# Substitutions in an antibody Fv against Sedimenticola glutaredoxin

## The starting design

The target was glutaredoxin from Sedimenticola, and the binder was an antibody Fv with a heavy chain (HC) and a light chain (LC), each numbered sequentially. All structures and binding outcomes here were predicted from models, and none was measured.

Target sequence: MQIELFSSPGCGRCGETAALLEELVLDLDRADIHWRLVDVIEELDYAVALGVLATPAIAIGGRLVHTGAPGRRRLRELIEEAGDG

Starting design: VH: QVQLVQSGAEVKKPGASVKVSCKASGYTFDSFAISWVRQAPGQGIEWMGWIYPKYDAANYAQKVQGRVTMTTDRSTSTAYMDLRSLRSDDTAVYYCARNDLEIDSSGQLIYTMDVWGQGTTVTVSS VL: DVVMTQSPLSLPVTLGQPASISCRSSQSLVNSNGISLLNWFQQRPGQSPRRLIYKASTRASGVPDRFSGSGSGTDFTLKISRVEAEDVGFYYCMQTLQLPFTFGGGTKVEIK

A model of the two together, with the target as the first chain:
């Protein structure tokens, strides 16, 4: 499972979202979960391809699943829902 | 200079499919998403989705998901919209439009439709 | 989905007089930088839509300066300072804050 957090230099809530995602992934402790930070400016073509409209945004398995900064409970739900499919 | 030229009008029966083409010229085809919209007679404009040619990646409006496929041929700079299982309420003018993009300092991706094709009339009647 | 509502539906105008078209959204279209993600298009009879205004108030290249856009948040206005015969047709607002992109129902401008 690949989780991607889309960010940009001017994004006020991207830092808190990244910290939350790192903490949650560590708590889940699953060898099959990987995540990366995606700089929208450096990977603009990829962001457009996924339909990213604003940062932060979260994609799982190459599909955009959330726009904005989710809470911990919501982020866990998004990860669990992707594991089911 | 920048142009989108669409295929000609189509008359179809219910249950058939239609594939509308949109040939682009005067810009780097791979670098802009192409939206598809439609306008039924005497009605407003409905966005159907877009495709990003570089990744061959489409995003569909939920209302048409399952019946529409958007594709591109990068070698001919052409986008296609294939609508299946046609019904009489699919009768409309179909437009392709290039999505221009601007990014503001907050990371907002600001899309607009800056260049439009001439339209393709699709008539679905028994 | 964001609902876009235009008024009036029909706007008969006298040549040389001003015209004003309203667009309202069901939710705010302003981002954190104060930019409103609202576009205006013109559709002349028998033609495809043409972009007039984006970001609520920025005039597209080649659009005459008699066209202006204003407003922020949920209420937006397109103004034509002096209507010309070539301005006849339909005008649509469109939001791009979220997918799906949605259009207003249109306003028909016609000469009295």
């Amino acid at each position: 499972m690949q989780i991607e957090l889309f960010s940009s230099p001017g994004c006020g809530r991207c830092g808190e979202t990244a910290a939350l995602l790192e903490e949650l992934v560590l708590d889940l402790d699953r060898a099959d979960i990987h995540w990366r930070l995606v700089d929208v400016i450096e990977e603009l073509d990829y962001a457009v391809a996924l339909g990213v409209l604003a940062t932060p945004a979260i994609a799982i398995g190459g599909r955009l699943v959330h726009t904005g900064a989710p809470g911990r409970r919501r982020l866990r739900e998004l990860i669990e829902e992707a594991g089911d499919g | 200079q920048v142009q989108l030229v669409q295929s000609g009008a189509e008359v179809k029966k219910p249950g058939a499919s239609v594939k509308v083409s949109c040939k682009a010229s005067g810009y780097t085809f791979d670098s802009f998403a192409i939206s598809w919209v439609r306008q039924a007679p005497g009605q407003g404009i409905e966005w159907m989705g877009w495709i990003y040619p570089k990744y061959d990646a489409a995003n569909y409006a939920q209302k048409v998901q399952g019946r529409v496929t958007m594709t591109t041929d990068r070698s001919t700079s052409t986008a296609y919209m294939d609508l299946r299982s046609l019904r009489s309420d699919d009768t409309a003018v179909y437009y392709c439009a290039r999505n221009d993009l601007e990014i503001d300092s907050s990371g907002q991706l600001i899309y607009t439709m800056d260049v439009w094709g001439q339209g393709t009339t699709v008539t679905v009647s028994s | 989905d964001v609902v876009m509502t235009q008024s009036p539906l029909s706007l008969p105008v006298t040549l040389g007089q001003p015209a004003s078209i309203s667009c309202r959204s069901s939710q705010s279209l302003v981002n954190s930088n104060g930019i409103s993600l609202l576009n205006w298009f013109q559709q002349r009879p028998g033609q495809s839509p043409r972009r007039l205004i984006y970001k609520a108030s920025t005039r597209a290249s080649g659009v005459p300066d008699r066209f202006s856009g204003s407003g922020s948040g949920t209420d937006f206005t397109l103004k034509i300072s002096r209507v010309e015969a070539e301005d006849v047709g339909f005008y649509y607002c469109m939001q791009t804050l979220q997918l799906p992109f949605t259009f207003g129902g249109g306003t028909k401008v016609e000469i009295k």

The Fv sat on a target helix spanning L44 to L50 and on the neighboring loops. In CDR-H2, HC Y52, K54 and Y55 gathered around target D45, with K54 forming a salt bridge. In CDR-H3, HC L101, I103, L109 and Y111 covered the hydrophobic target residues I41, L44, V52 and L53.

Each step was compared with the parent sequence, the leading design at that point. Substitutions were carried forward only where stated.

## Step 1: HC Y52N + G107Y

HC Y52 hydrogen-bonded to target D45 and lay against V48 and A49, while HC G107 grazed target S8 and L53 to T55. Predicted binding of the double mutant was diminished. No reliable pose emerged, so lost ring contact could not be distinguished from crowding at the glycine site.

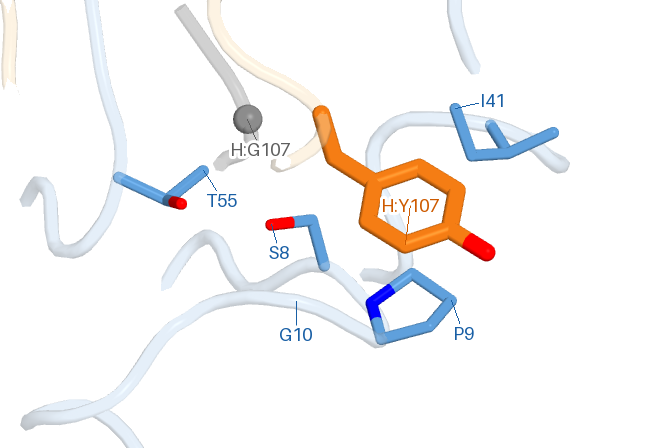
HC G107Y overlaid on the parent pose near target S8, P9 and T55, with the old side chain gray, the new one orange and target residues blue. The close-ups each come from a single predicted structure, whose polar contacts are dashed; the discussion ignores those that don't recur across predictions.

## Step 2: HC A33W

HC A33, in CDR-H1, only brushed target V48. With tryptophan introduced, the computed verdict was little change. The indole hydrogen-bonded to the backbone of target V48 and rested against V48 and G51, and HC S106 and Q108 gained bonds to target S8. However, HC Y52 and Y55 lost contact with target D45, which may have cancelled the gains.

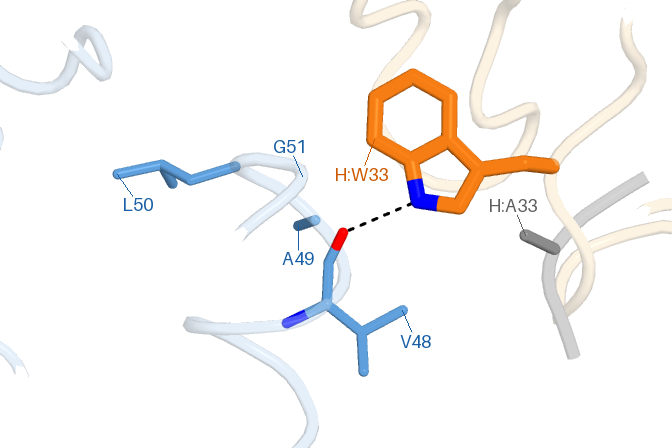
HC A33W beside target V48, A49, L50 and G51.

## Step 3: HC G107D + Y111A

HC G107 skimmed the target loops, and HC Y111 leaned on target L53. The predicted outcome was a loss of affinity. The model gave no dependable placement. Alanine would remove an aromatic contact and aspartate would bring charge close to the surface, so either could have contributed.

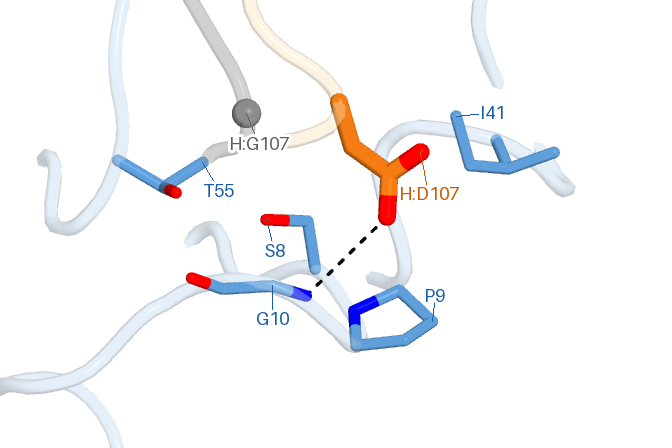
HC G107D near target S8, P9, G10 and T55.

## Step 4: HC L101F + L109T

HC L101 contacted target L44. HC L109 lay against target V52 and L53 and shared a backbone hydrogen bond with L53. Modelled binding was greatly diminished. The pose was uncertain, but enlarging one leucine while making the other smaller and more polar may have spoiled the hydrophobic fit.

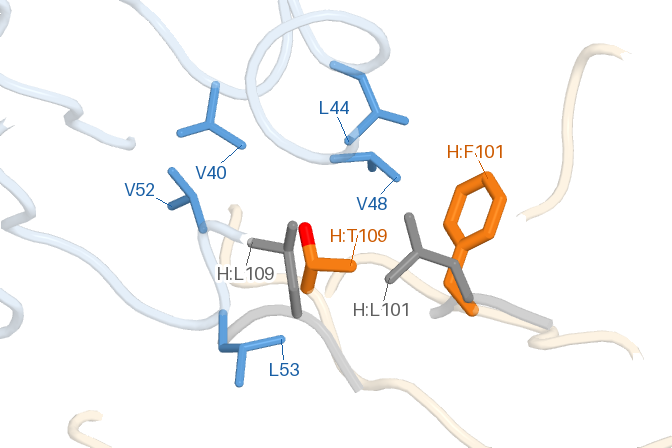
HC L101F + L109T near target L44, V48, V52 and L53.

## Step 5: HC L109S

This substitution changed only HC L109, the leucine on target V52 and L53. The predicted verdict was severe impairment. Although no trustworthy pose was obtained, the result suggested that the leucine side chain mattered, since serine could in principle make the same backbone bond.

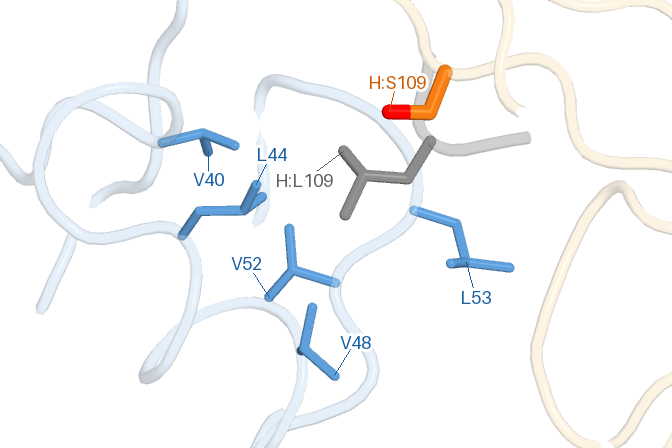
HC L109S near target L44, V48, V52 and L53.

## Step 6: HC Q108Y + L109F

HC Q108 hydrogen-bonded to the backbone of target L53, beside the HC L109 contact with target V52 and L53. Affinity was computed to fall. The complex could not be placed with confidence. Adjacent aromatic rings may have been too bulky here, though neither was tested alone.

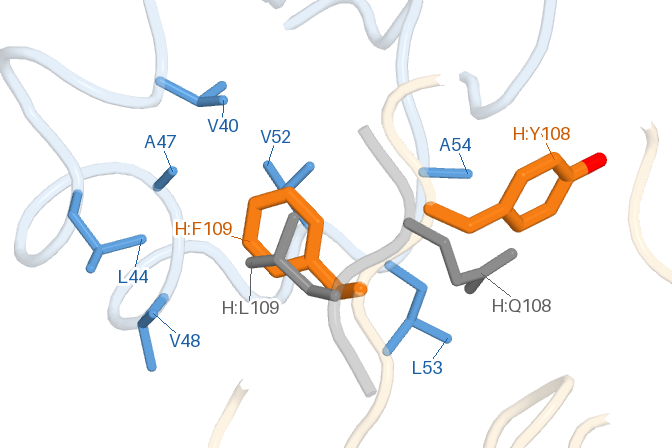
HC Q108Y + L109F near target V48, V52, L53 and A54.

## Step 7: HC Y52W + Q108F

Both original residues made hydrogen bonds, HC Y52 to target D45 and HC Q108 to the target L53 backbone. Predicted binding was weakened, and the pose remained unresolved. Phenylalanine has no side-chain donor, and tryptophan may have been too broad against the helix.

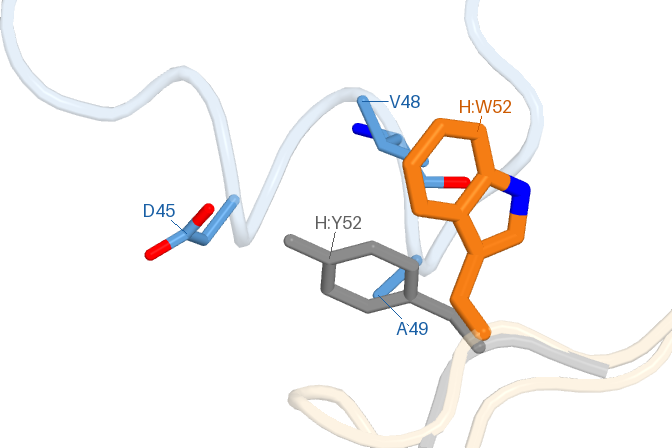
HC Y52W overlaid on the parent pose beside target D45, V48 and A49.

## Step 8: HC Y52L

HC Y52 offered a hydroxyl to target D45 and a ring to V48 and A49. With leucine in its place, the modelled verdict was impairment. No convincing pose resulted, but a purely aliphatic side chain seemed insufficient for this partly charged patch.

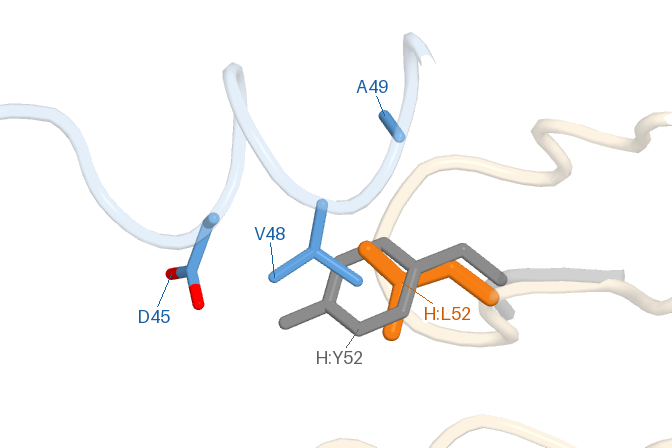
HC Y52L overlaid on the parent pose beside target D45, V48 and A49.

## Step 9: HC Y111K + LC L99R

HC Y111 rested on target L53, and LC L99, in CDR-L3, lightly touched target G51 and L53. The predicted outcome was a large loss of affinity. The binding geometry was unclear. Positive charges were probably unwelcome around a hydrophobic leucine, though their separate effects were unknown.

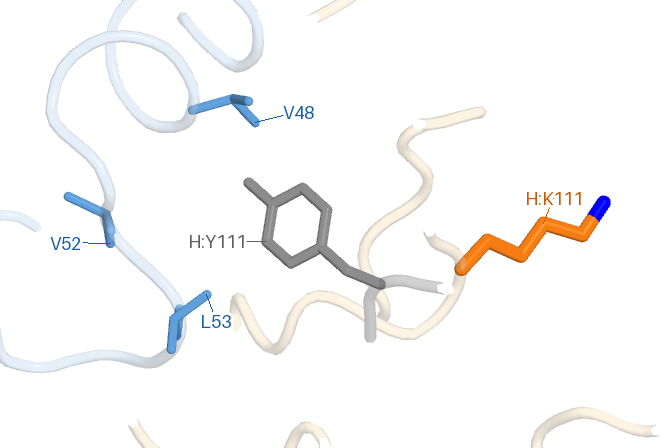
HC Y111K near target V48, V52 and L53.

## Step 10: HC G107L + Y111F

HC G107 lay at the edge of target S8 and L53 to T55, and HC Y111 met target L53. Computed binding was diminished, with no reliable structure to inspect. Added bulk at the glycine site or removal of the tyrosine hydroxyl could have been responsible.

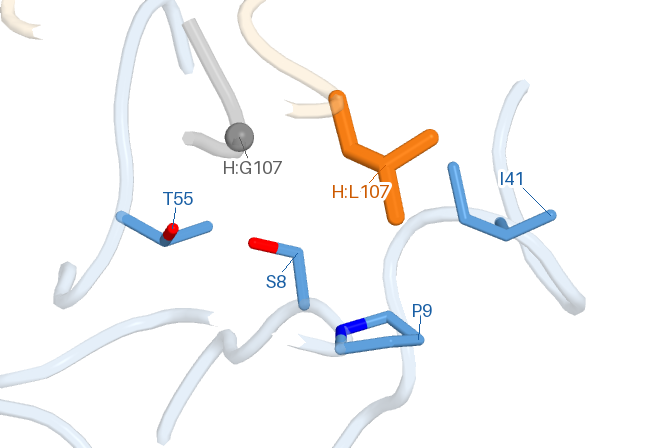
HC G107L near target S8, P9, I41 and T55.

## Step 11: HC Y52H

HC Y52 bonded to target D45 and covered V48 and A49. With histidine introduced, the predicted verdict was a large improvement, and this variant became the parent sequence. Histidine kept the same hydrogen bond and neighbors, so its contacts alone did not explain the gain. A smaller polar ring may simply have fitted the helix more comfortably.

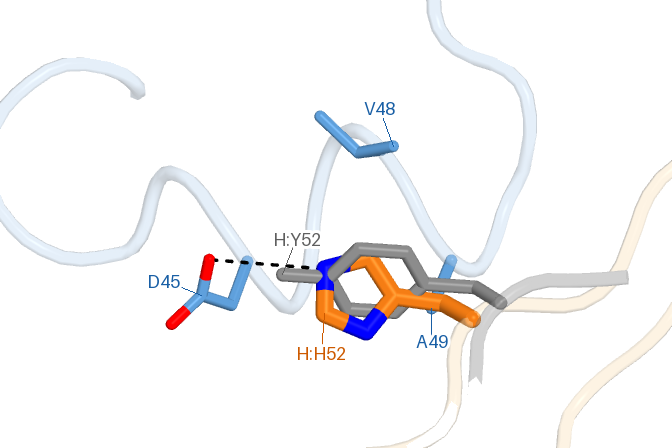
HC Y52H beside target D45, V48 and A49.

## Step 12: HC L109T

In the new parent sequence, HC L109 still held target V52 and L53 through side-chain contact and a backbone bond to L53. The computed outcome was a steep loss of affinity. Threonine only grazed target L53 and A54. LC F101 reached target L53, but hydrogen bonds from HC H52, G107 and Q108 to target D45, T55 and L53, respectively, disappeared. The leucine apparently anchored the loop and supported bonds beyond its own.

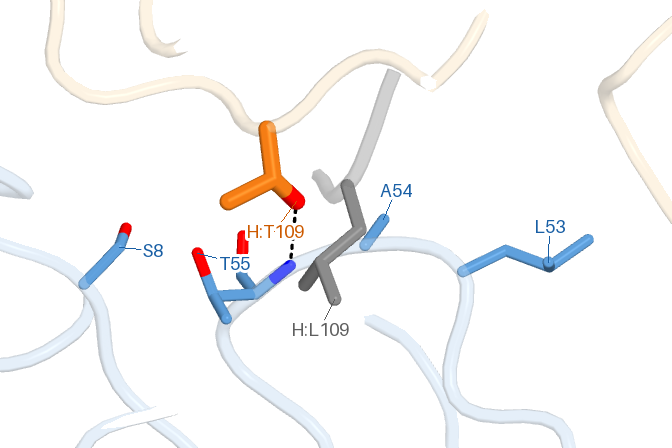
HC L109T near target L53, A54 and T55, with the parent binder overlaid on the new pose.

## Step 13: HC Y111M + LC Q98V

HC Y111 now contacted target V48 and L53 and hydrogen-bonded to the V52 backbone, while LC Q98 brushed target L53. Predicted binding was sharply diminished. Methionine made no persistent target contact, and valine remained peripheral. HC L109 gained target L44, but HC G107 lost its backbone bond to target T55. Losing tyrosine seemed the likelier cause, although it was not isolated.

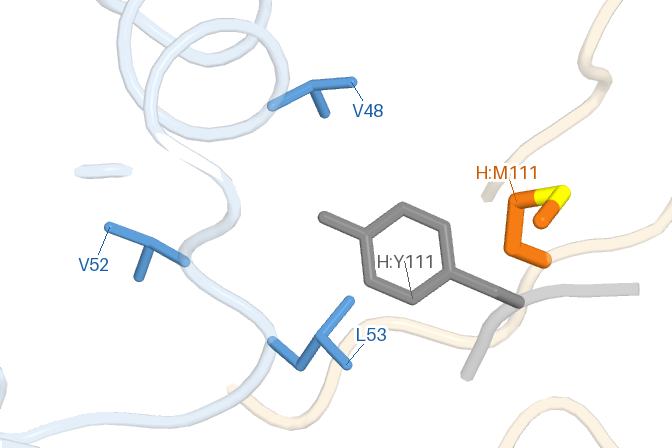
HC Y111M near target V48, V52 and L53.

## Step 14: HC N59I + L101V

HC N59 hydrogen-bonded to the backbone of target A49, and HC L101 touched target L44. The modelled verdict was improvement, and both substitutions entered the parent sequence. Isoleucine traded the hydrogen bond for contact with target L50 and G51. Valine retained target L44, and HC I103 additionally reached target V40. Better nonpolar fit plausibly explained the gain, but neither substitution could be credited alone.

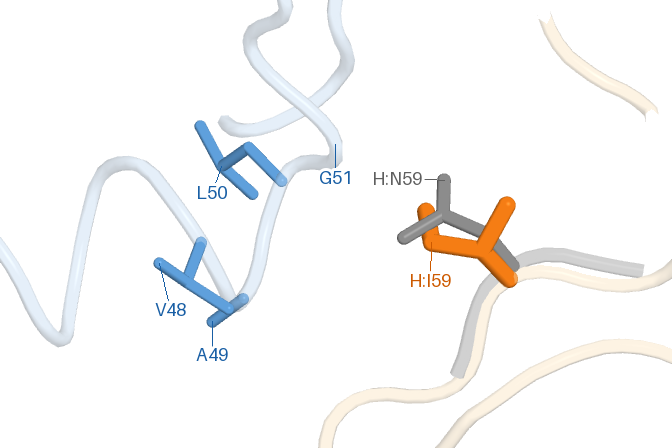
HC N59I beside target V48, A49, L50 and G51.

## Step 15: HC H52R

HC H52 lay against target D45, V48 and A49, now without its hydrogen bond. The predicted outcome was a large loss of affinity. Arginine kept those neighbors and added a salt bridge to target D45, so the contacts did not account for the drop. Its long, flexible chain may have fitted poorly, with HC K54 already pairing with that aspartate.

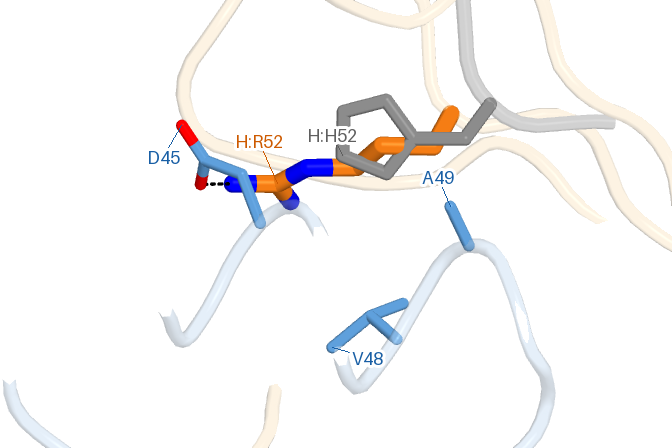
HC H52R beside target D45, V48 and A49.

## Step 16: HC I59L + G107R

HC I59 rested on target L50 and G51, and HC G107 shared a backbone bond with target T55. Computed binding was diminished. Leucine made only glancing contact, while arginine reached target P9 and I41 and bonded through its backbone to S8. HC Q108 gained bonds to target T55, but HC W50, V101 and I103 lost interactions with target V48, L44 and V40, respectively. The new loop contacts seemed to come at the expense of the central ones.

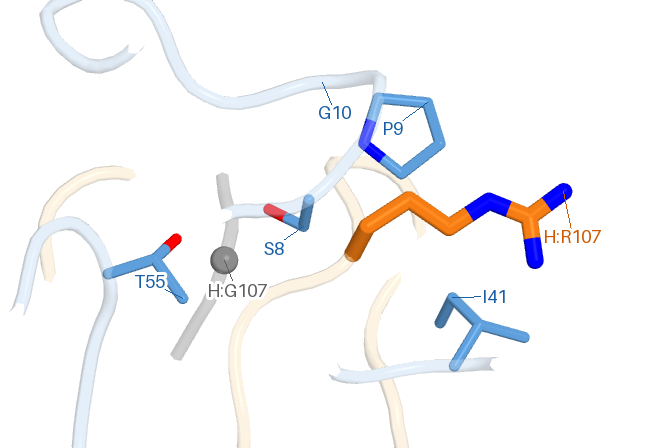
HC G107R near target S8, P9, I41 and T55.

## Step 17: HC Y55D + I59L

HC Y55 covered target D45, Y46 and A49, and HC I59 met target L50 and G51. The predicted verdict was severe impairment. Aspartate scarcely reached target Y46, and leucine only skimmed target G51. Both sites lost close contact, and the new carboxylate may also have been repelled by target D45.

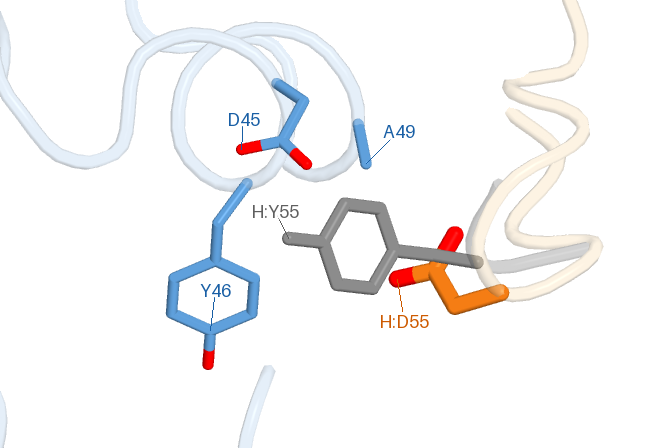
HC Y55D near target D45, Y46 and A49.

## The final design

The best design carried HC Y52H + N59I + L101V. It was predicted to bind far better than the starting design, with a confidently modelled interface.

Final design: VH: QVQLVQSGAEVKKPGASVKVSCKASGYTFDSFAISWVRQAPGQGIEWMGWIHPKYDAAIYAQKVQGRVTMTTDRSTSTAYMDLRSLRSDDTAVYYCARNDVEIDSSGQLIYTMDVWGQGTTVTVSS VL: DVVMTQSPLSLPVTLGQPASISCRSSQSLVNSNGISLLNWFQQRPGQSPRRLIYKASTRASGVPDRFSGSGSGTDFTLKISRVEAEDVGFYYCMQTLQLPFTFGGGTKVEIK

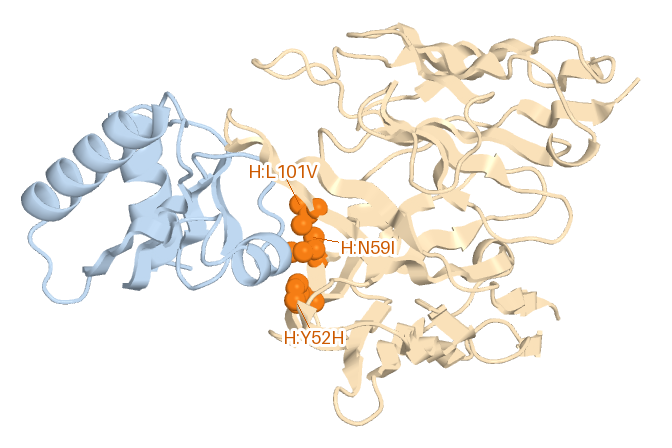
The final complex, with the target pale blue, the binder pale orange and side chains that differ from the start as orange spheres.

## What this target wants from a binder

On the target helix, the predictions favored a compact polar ring at HC 52, where histidine outperformed tyrosine, and leucine and arginine each fell short of the residue they replaced. Around it, HC K54 paired with target D45, HC Y55 covered target Y46 and A49, and HC W50 bonded to the target V48 backbone. Branched nonpolar residues suited the flanks: HC I59 on target L50 and G51, and HC V101 and I103 on the target patch of V40, I41 and L44.

On the target loop from V52 to T55, the predictions favored leucine at HC 109 and tyrosine at HC 111, supported by HC G107, HC Q108 and LC L99. Small polar replacements for HC L109 were the clearest thing to avoid. Every variant that replaced HC G107, Q108 or Y111, or put charge at HC 55 or LC 99, also fared worse, though always with a second substitution present. Overall, the models favored close nonpolar fit and preserved hydrogen bonds to the target backbone over added bulk or charge.